# Antibody recognition of a ribosome hibernation promoting factor

The target was ribosome hibernation promoting factor from Bacteroidota.

Target sequence: MNYTENYEGIKLDVQAVDIEISDAIQESIRKKIAKLKRHAKKIDSIDVYFKEEANQATNTKSVRMRVGVPGNDVFAQDEGDNWYQLLDNVEDKLVRQLQKK

Starting antibody Fv, numbered sequentially along each chain: VH: EVQLQESGPSLVKPSQTLSLTCSVTGDSDTVIDWSWIRKFPGNKLEYMGYITYSGDTHYHPSLKSRISITRDTSKNQHYLQLSSVTTEDTATYYCANDDLDYWGEGTLVTVSA VL: DIVLTQSPATLSVTPGDSVSLSCRASQSIDQILHWYQQKSHESPRLLIKYATYLLSGIPSRFSGSGSGTDFTLSINSVETEDFGMYFCQQVDDDPSTFGGGTKLEIK

Predicted starting complex, target first:
């Protein structure tokens, strides 16, 4: 499942190849954008990549996120077994990077 | 580690305004939205509302006409005001961060004539 | 408001027993449900986020499962420090709401 939307002036691109992500996960992404906006003067774009490995018993899920800002972009990723917690973890890493800019 | 501590009067008369302060201390690596939660006699928990880092507020609909959450970022404090209290507002009041993994110790507020 | 119904209201067990606590939501909340423990005279302690994610520092005898409307907190081999109240919370829809709690007590 892949989609692009303009969310509050930010180009959001979500890629989840061969994965169905729920409406609740999509709404969680939008809430994360609202929190990220508090830590940057301007966000131009956000990419979110979901990946799942069928051949592993644990840590089958990964999330990677890029936040496009003036200057250098910030990136974070994490692996685990719960999409919502991975989004929380990746957001926390991105917030820390944005606070240092 | 983040530490939260509630303070304010333990007894409030009906029709008055309940006012509580949450003081935040300790090391924080992130900006935190601040929440207020209360626990009634009988173990019922109610999420009252929160204030974001940017100052936006979100309130439980049943409290919207009586609640105000504000902050003073220079003091690392946020405040709860609940107006026109009745005995049904007797509860232990907690402040917490947005993830609810850090809670204050709680303060019992009794509303009684 | 999303209503969370916890059952049973009270569980009386002997240390070493394994138990399951139920939380049922009035509508689907996917996995956006958290579990808390509250012992006497203490603040709530977050145990599990998003139905299944066990927080660091929480004993591995705790686990969570479920999605949609039916959720379970499991404790494998209850220890004496586990007695107290357990609450579920949904954060999928505003206002966030809590279940009524399950009291885990010694038999």
């Amino acid at each position: 499942m892949n989609y692009t939307e303009n969310y509050e002036g930010i180009k959001l691109d979500v890629q989840a190849v061969d994965i169905e992500i729920s409406d609740a996960i999509q709404e969680s992404i939008r809430k994360k954008i609202a929190k990220l906006k508090r830590h940057a003067k301007k966000i131009d774009s956000i990419d979110v990549y979901f990946k799942e490995e069928a051949n592993q018993a644990t840590n089958t899920k990964s999330v990677r996120m890029r936040v496009g800002v003036p200057g250098n972009d910030v990136f974070a990723q994490d692996e685990g077994d719960n999409w919502y917690q991975l989004l929380d973890n990746v957001e926390d890493k991105l917030v820390r990077q944005l606070q240092k800019k | 580690e983040v530490q939260l501590q509630e303070s304010g009067p333990s007894l409030v008369k009906p029709s008055q305004t309940l006012s509580l302060t949450c003081s935040v201390t300790g090391d924080s690596d992130t900006v935190i939205d601040w929440s207020w939660i209360r626990k009634f006699p009988g173990n019922k928990l109610e999420y009252m509302g929160y204030i974001t880092y940017s100052g936006d507020t979100h309130y439980h609909p049943s409290l919207k006409s009586r609640i105000s959450i504000t902050r003073d970022t220079s003091k690392n404090q946020h405040y709860l005001q609940l107006s026109s209290v009745t005995t049904e507002d007797t509860a232990t009041y907690y402040c917490a961060n947005d993830d609810l993994d850090y809670w204050g110790e709680g303060t019992l507020v009794t509303v009684s004539a | 408001d999303i209503v969370l119904t916890q059952s049973p209201a009270t569980l009386s067990v002997t240390p070493g027993d394994s138990v399951s606590l139920s939380c049922r939501a009035s509508q689907s909340i996917d996995q956006i449900l958290h579990w808390y423990q509250q012992k006497s005279h203490e603040s709530p302690r977050l145990l599990i986020k998003y139905a299944t994610y066990l927080l660091s520092g929480i004993p591995s005898r705790f686990s969570g499962s479920g999605s949609g409307t039916d959720f379970t907190l499991s404790i494998n081999s209850v220890e004496t420090e586990d007695f107290g109240m357990y609450f579920c919370q949904q954060v999928d829809d505003d206002p966030s709401t809590f279940g009524g709690g399950t009291k885990l007590e010694i038999k």

The structures and binding effects described here, however plausible, were computed rather than measured.

## The VH CDR1 and VL CDR2 loops

Round 1 introduced VH D33R and VL Y53K, and the variant scored far below the starting template. No reliable pose emerged. In the template, VH D33 formed a salt bridge with target R38 and VL Y53 lay against target Q85. Placing arginine opposite arginine may have caused repulsion, but the mutations' effects could not be separated.

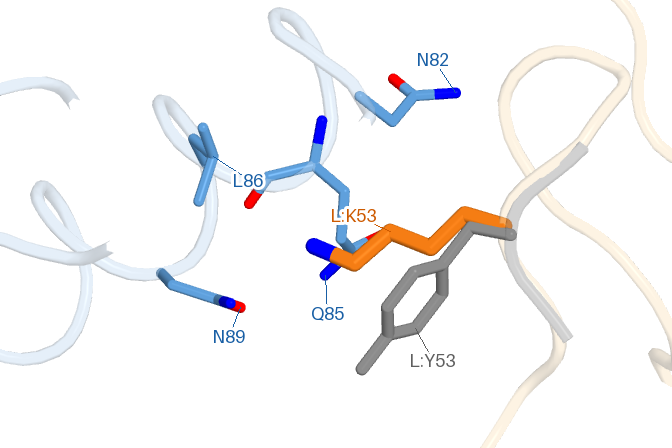
VL Y53K overlaid on the template's pose, with the old side chain gray, the new one orange, and target N82, Q85, L86 and N89 blue. The close-ups each come from a single predicted structure, whose polar contacts are dashed; the text follows the consensus of the predictions, so the two can differ.

In round 2, VH V31H with VL Y53Q sharply decreased predicted affinity. The valine had only grazed target Q99, whereas the tyrosine had offered target Q85 a broad ring. Losing that ring was a possible cause, although the variant could not be placed with confidence.

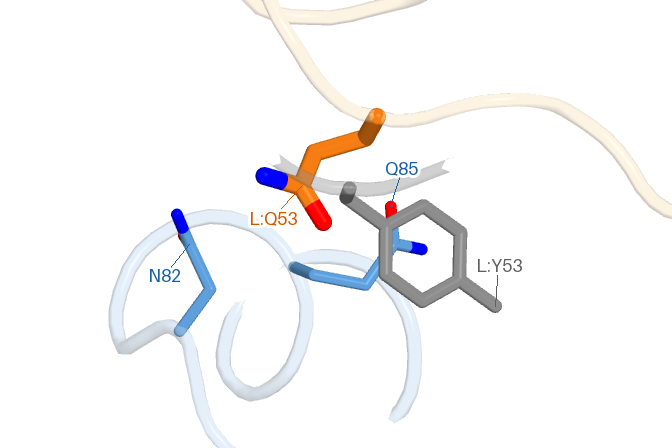
VL Y53Q beside target N82 and Q85.

## VL CDR1 at target Y84

VL I32Y, in round 3, was predicted to destabilize the complex severely. The isoleucine had rested against Y84, on a target helix. A tyrosine may have been too bulky for this space, but no dependable pose was available to show it.

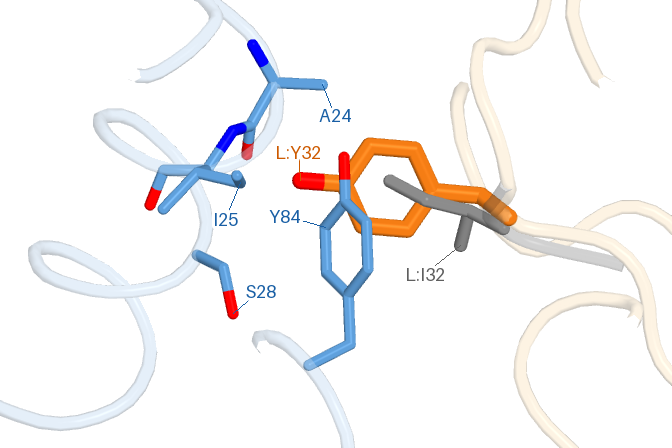
VL I32Y overlaid on the template's pose, near target A24, I25, S28 and Y84.

Round 4 tried VL I32L, which scored far above the template and replaced it. Leucine also lay against target Y84, and across the interface VH Y53 gained contact with target R38. Moving the side chain's branch away from the backbone probably improved the fit without adding volume.

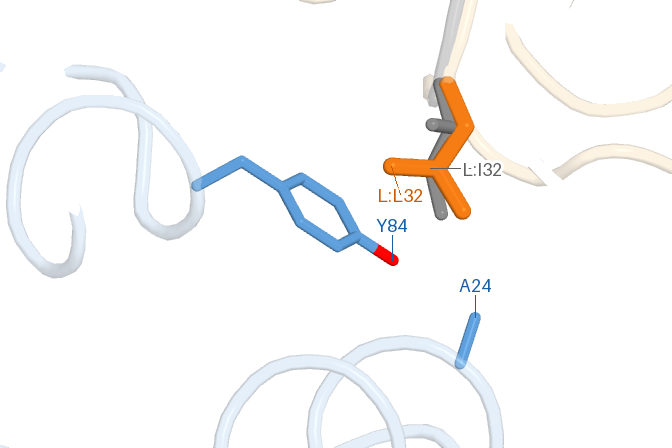
VL I32L with target A24 and Y84.

## The VH loops along target K35, R38 and H39

With VH V31F in round 5, predicted affinity was essentially unchanged. The larger side chain kept valine's contact with target H39 and reached target Q99. VH Y53 also met H39, and VL D92 gained a backbone hydrogen bond to target K31. These additions brought no evident benefit, and the template stood.

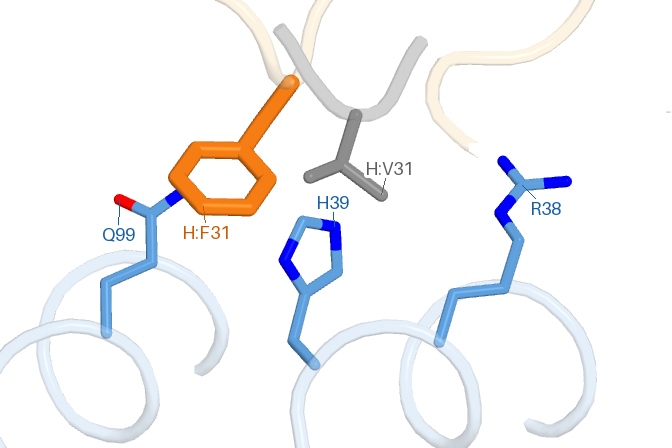
VH V31F near target R38, H39 and Q99.

Round 6 combined VH D56E with VH D98I and scored far below the template. VH position 56 had no lasting target contact in either form. Isoleucine in CDR3 removed the salt bridge to target K35, while VH D33 lost its bridge to target R38 and VH V31 left target H39. This wider loosening may have mattered more than the K35 bridge itself.

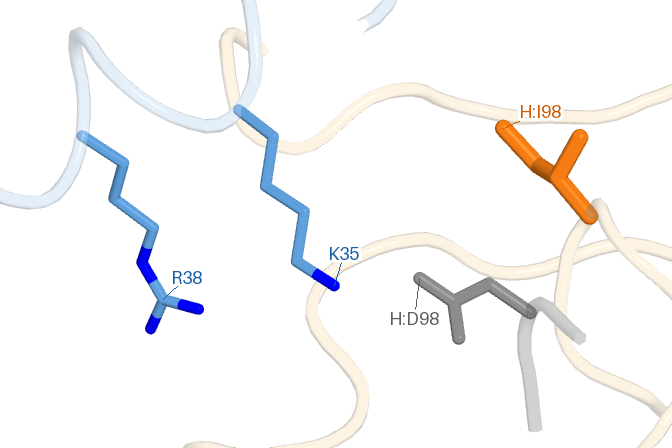
VH D98I with target K35 and R38.

## VL CDR1 and VH CDR2

Predicted affinity decreased with VL D30S in round 7. The aspartate had hydrogen-bonded to target S22 and Y84 and nestled against A24 and Y84, which the shorter serine merely brushed. Lost polar anchoring was a likely cause. New contacts arose elsewhere, but VH D99 also drew near the like-charged target D92.

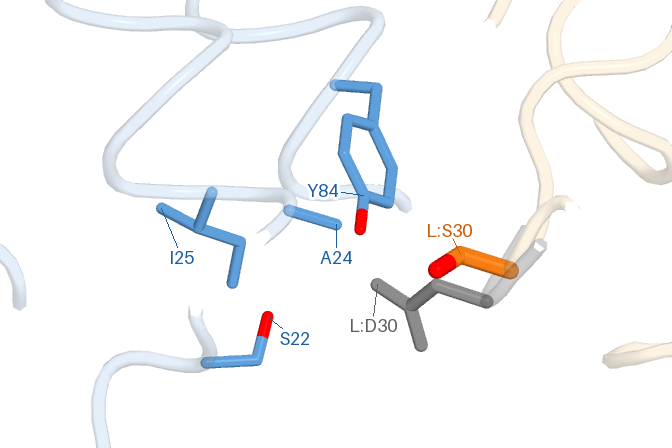
VL D30S among target S22, A24, I25 and Y84.

Round 8 paired VH Y53P with VL L32M and was predicted to destabilize the complex greatly. Methionine preserved contact with target Y84, but proline gave up the tyrosine's packing against target R38. The missing ring, a constrained CDR2 backbone or methionine's flexibility could each have contributed.

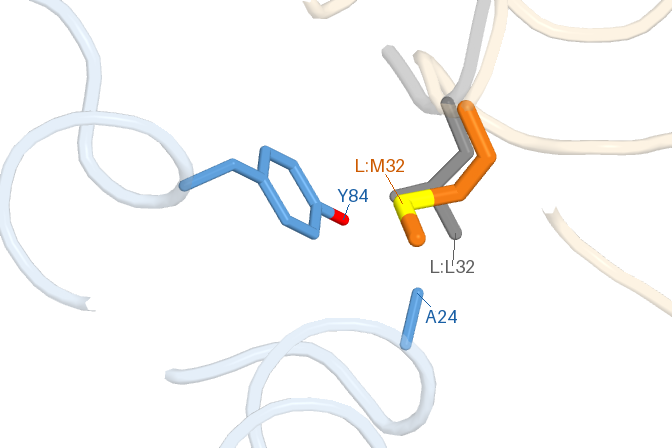
VL L32M beside target A24 and Y84.

## The surroundings of target R38 and the interface rim

VH T30P, in round 9, scored level with the template and was not kept. The CDR1 threonine had made no persistent contact, and proline only skimmed target Q99, suggesting a tolerant position at the rim.

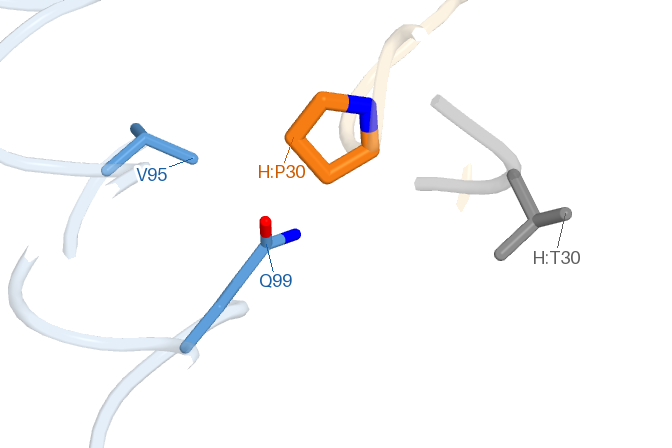
VH T30P near target V95 and Q99, with the template overlaid on the variant's pose.

In round 10, VH V31F together with VH S54E increased predicted affinity, and both entered the template. Phenylalanine lay against target H39 and made a backbone hydrogen bond to target R38. Where serine had made no steady contact, glutamate reached from CDR2 to pack against R38 and form a salt bridge. Since V31F alone had been neutral, the gain probably came from the glutamate or from the pairing.

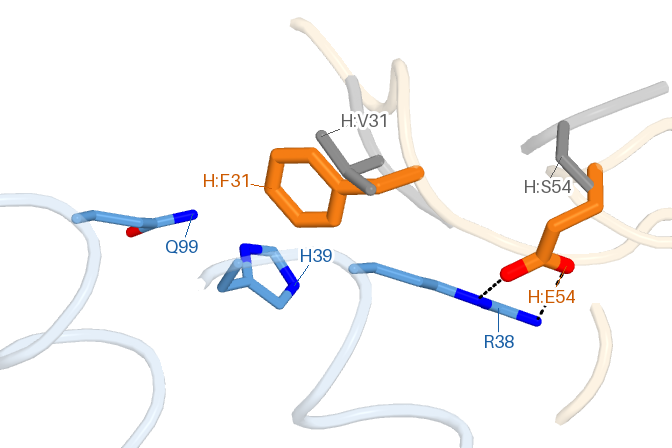
VH V31F and VH S54E with target R38, H39 and Q99.

Round 11 added VH D56E and VL D92F, which were predicted to stabilize the complex and were carried forward. VH position 56 still had no regular partner. In VL CDR3, aspartate had lightly touched target A24 and K31, and phenylalanine only grazed A24. The contacts did not explain the gain.

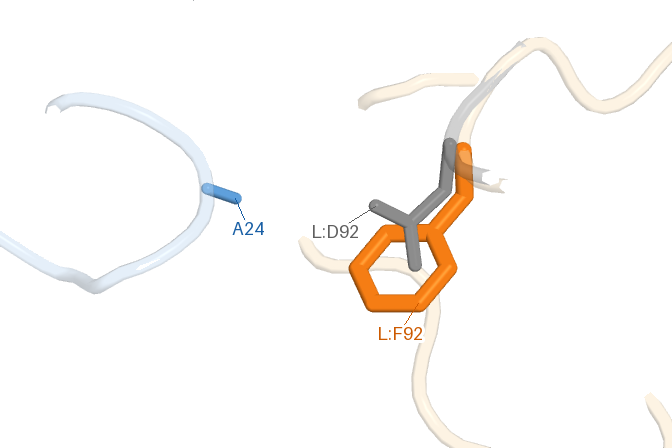
VL D92F next to target A24.

The round 12 variant, VH E54V with VL D30S, scored far below the template. Valine still touched target R38 but could not pair with its charge, and VH F31 lost its hold on R38 while gaining target Q99. Serine kept a hydrogen bond to target Y84 but lost S22 and A24. D30S had already been costly alone, and the missing salt bridge plausibly added to the penalty.

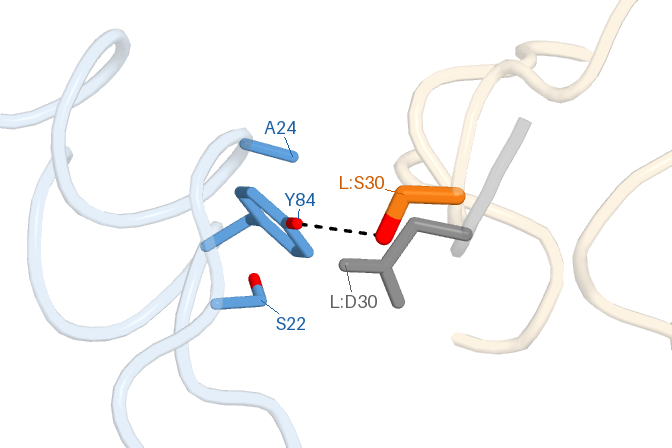
VL D30S with target S22, A24 and Y84.

## VH CDR1 at target H39

Round 13 made VH F31D and the reversion VL F92D, and predicted affinity decreased. VH D31 touched and hydrogen-bonded to target H39 but lost phenylalanine's packing and backbone bond with target R38. VL D92 again brushed target A24 and K31. Either the retreat from R38 or the reversion could have been responsible.

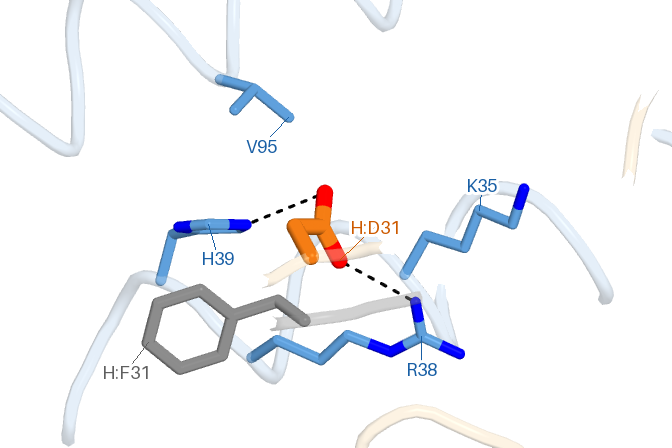
VH F31D among target K35, R38, H39 and V95.

VH F31K and VH D98K, in round 14, left predicted affinity about the same and were not adopted. VH K31 preserved the packing against target R38 and H39 and the backbone bond, adding a hydrogen bond to R38's backbone. VH K98 lost the salt bridge to target K35. Either that bridge was dispensable or the lysine at position 31 compensated.

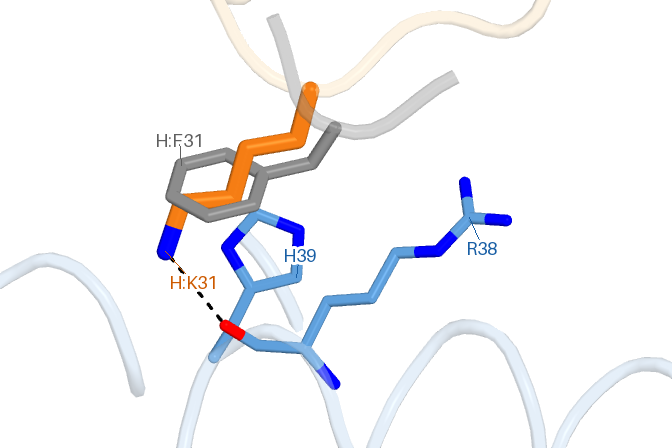
VH F31K beside target R38 and H39.

## The VL loops along target Y84, Q85 and D88

In round 15, VL Y53L was predicted to destabilize the complex strongly. Leucine still contacted target Q85, although the distant VH F31 no longer packed against target R38. A flat aromatic ring may have suited the glutamine better than a branched aliphatic group.

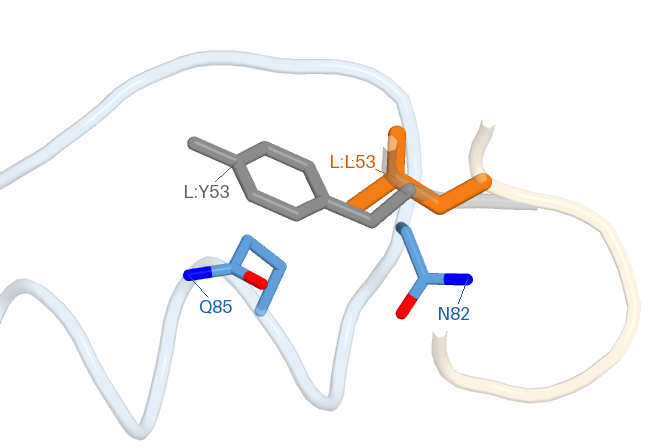
VL Y53L with target N82 and Q85.

Round 16 brought VH F31L and VL Q31M, scoring on a par with the template, which was retained. Leucine reproduced phenylalanine's contacts with target R38 and H39, methionine took glutamine's place against target Y84, and VH D29 gained a hydrogen bond to H39. Both positions seemed to accept other side chains that maintained the packing.

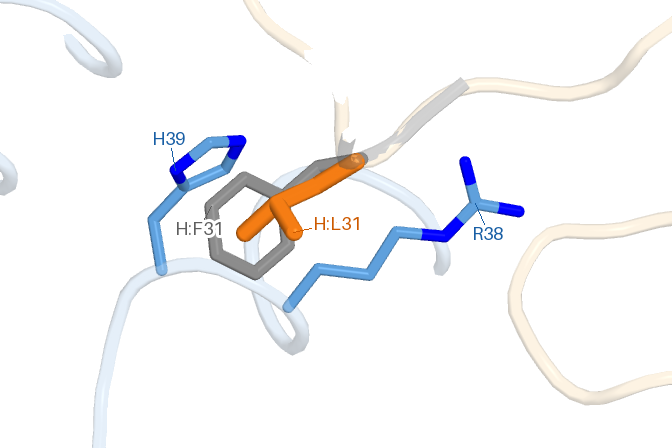
VH F31L near target R38 and H39.

With VL L32M and VL Y53T in round 17, predicted affinity decreased steeply. The new residues still met target Y84 and Q85, respectively, but VL D30 slipped off target A24. Each mutation kept its partner while changing shape, so poorer fit at either site was a possible explanation.

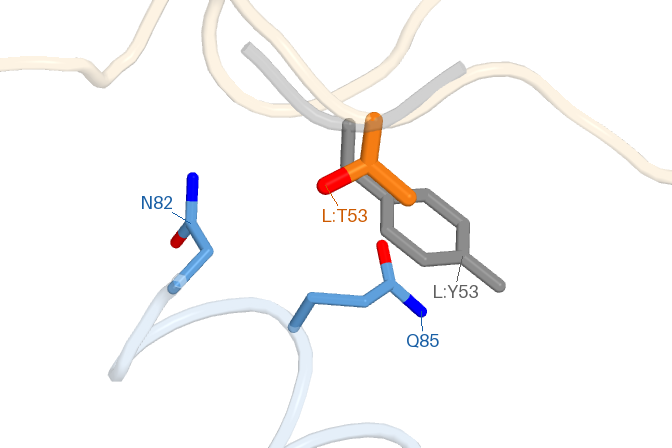
VL Y53T beside target N82 and Q85.

Round 18 combined VH E54Q with VL Y50V and scored far below the template. Neutral glutamine lost both the salt bridge and the packing with target R38. Valine kept the backbone hydrogen bond to target N82 and touched N82, Y84 and Q85, but lacked tyrosine's reach and hydrogen bond to target D88. Both losses may have counted.

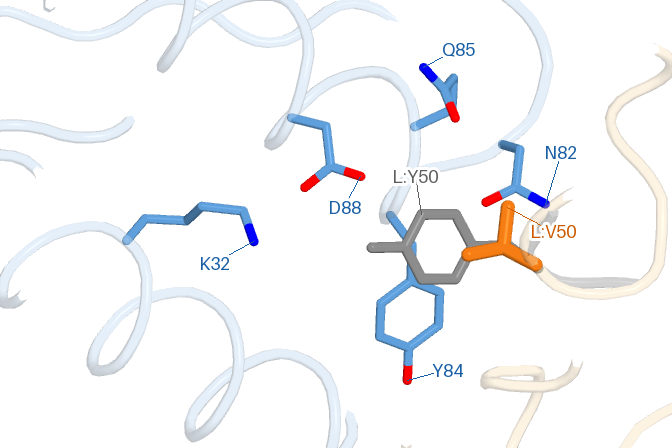
VL Y50V among target K32, N82, Y84, Q85 and D88.

## The interface as a whole

The best design was the round 11 template, carrying VH V31F, S54E and D56E with VL I32L and D92F. It scored far above the starting antibody, and its interface was modelled with confidence.

Final sequence: VH: EVQLQESGPSLVKPSQTLSLTCSVTGDSDTFIDWSWIRKFPGNKLEYMGYITYEGETHYHPSLKSRISITRDTSKNQHYLQLSSVTTEDTATYYCANDDLDYWGEGTLVTVSA VL: DIVLTQSPATLSVTPGDSVSLSCRASQSIDQLLHWYQQKSHESPRLLIKYATYLLSGIPSRFSGSGSGTDFTLSINSVETEDFGMYFCQQVFDDPSTFGGGTKLEIK

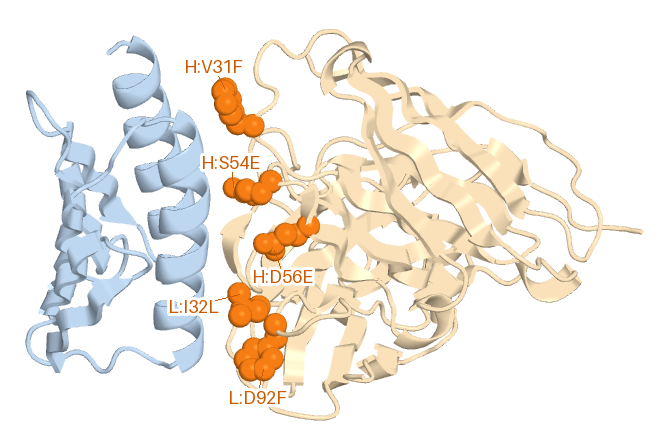
The whole final complex, with the target pale blue, the antibody pale orange and side chains that differ from the start as orange spheres.

The predictions favored a binder that gripped two helical patches. Around target Y84, Q85 and D88, they favored leucine at VL 32, the clearest single gain, a hydrogen-bonding aspartate at VL 30, and tyrosine at VL 53 and probably VL 50. VL K49 paired with target D88 and VL T52 bonded to target N82, though neither was varied.

At the basic patch, they favored surrounding target R38 with the carboxylates of VH D33 and E54 and the ring of VH Y53, on the evidence of paired mutations. VH 31 appeared to accept phenylalanine, leucine or lysine, all of which spanned target R38 and H39. The individual value of VH D98, VH E56 and VL F92 remained unresolved.

The changes to avoid, by these predictions, were a bulky ring at VL 32, serine at VL 30, a nonaromatic residue at VL 53 and, less certainly, any loss of negative charge or packing beside target R38.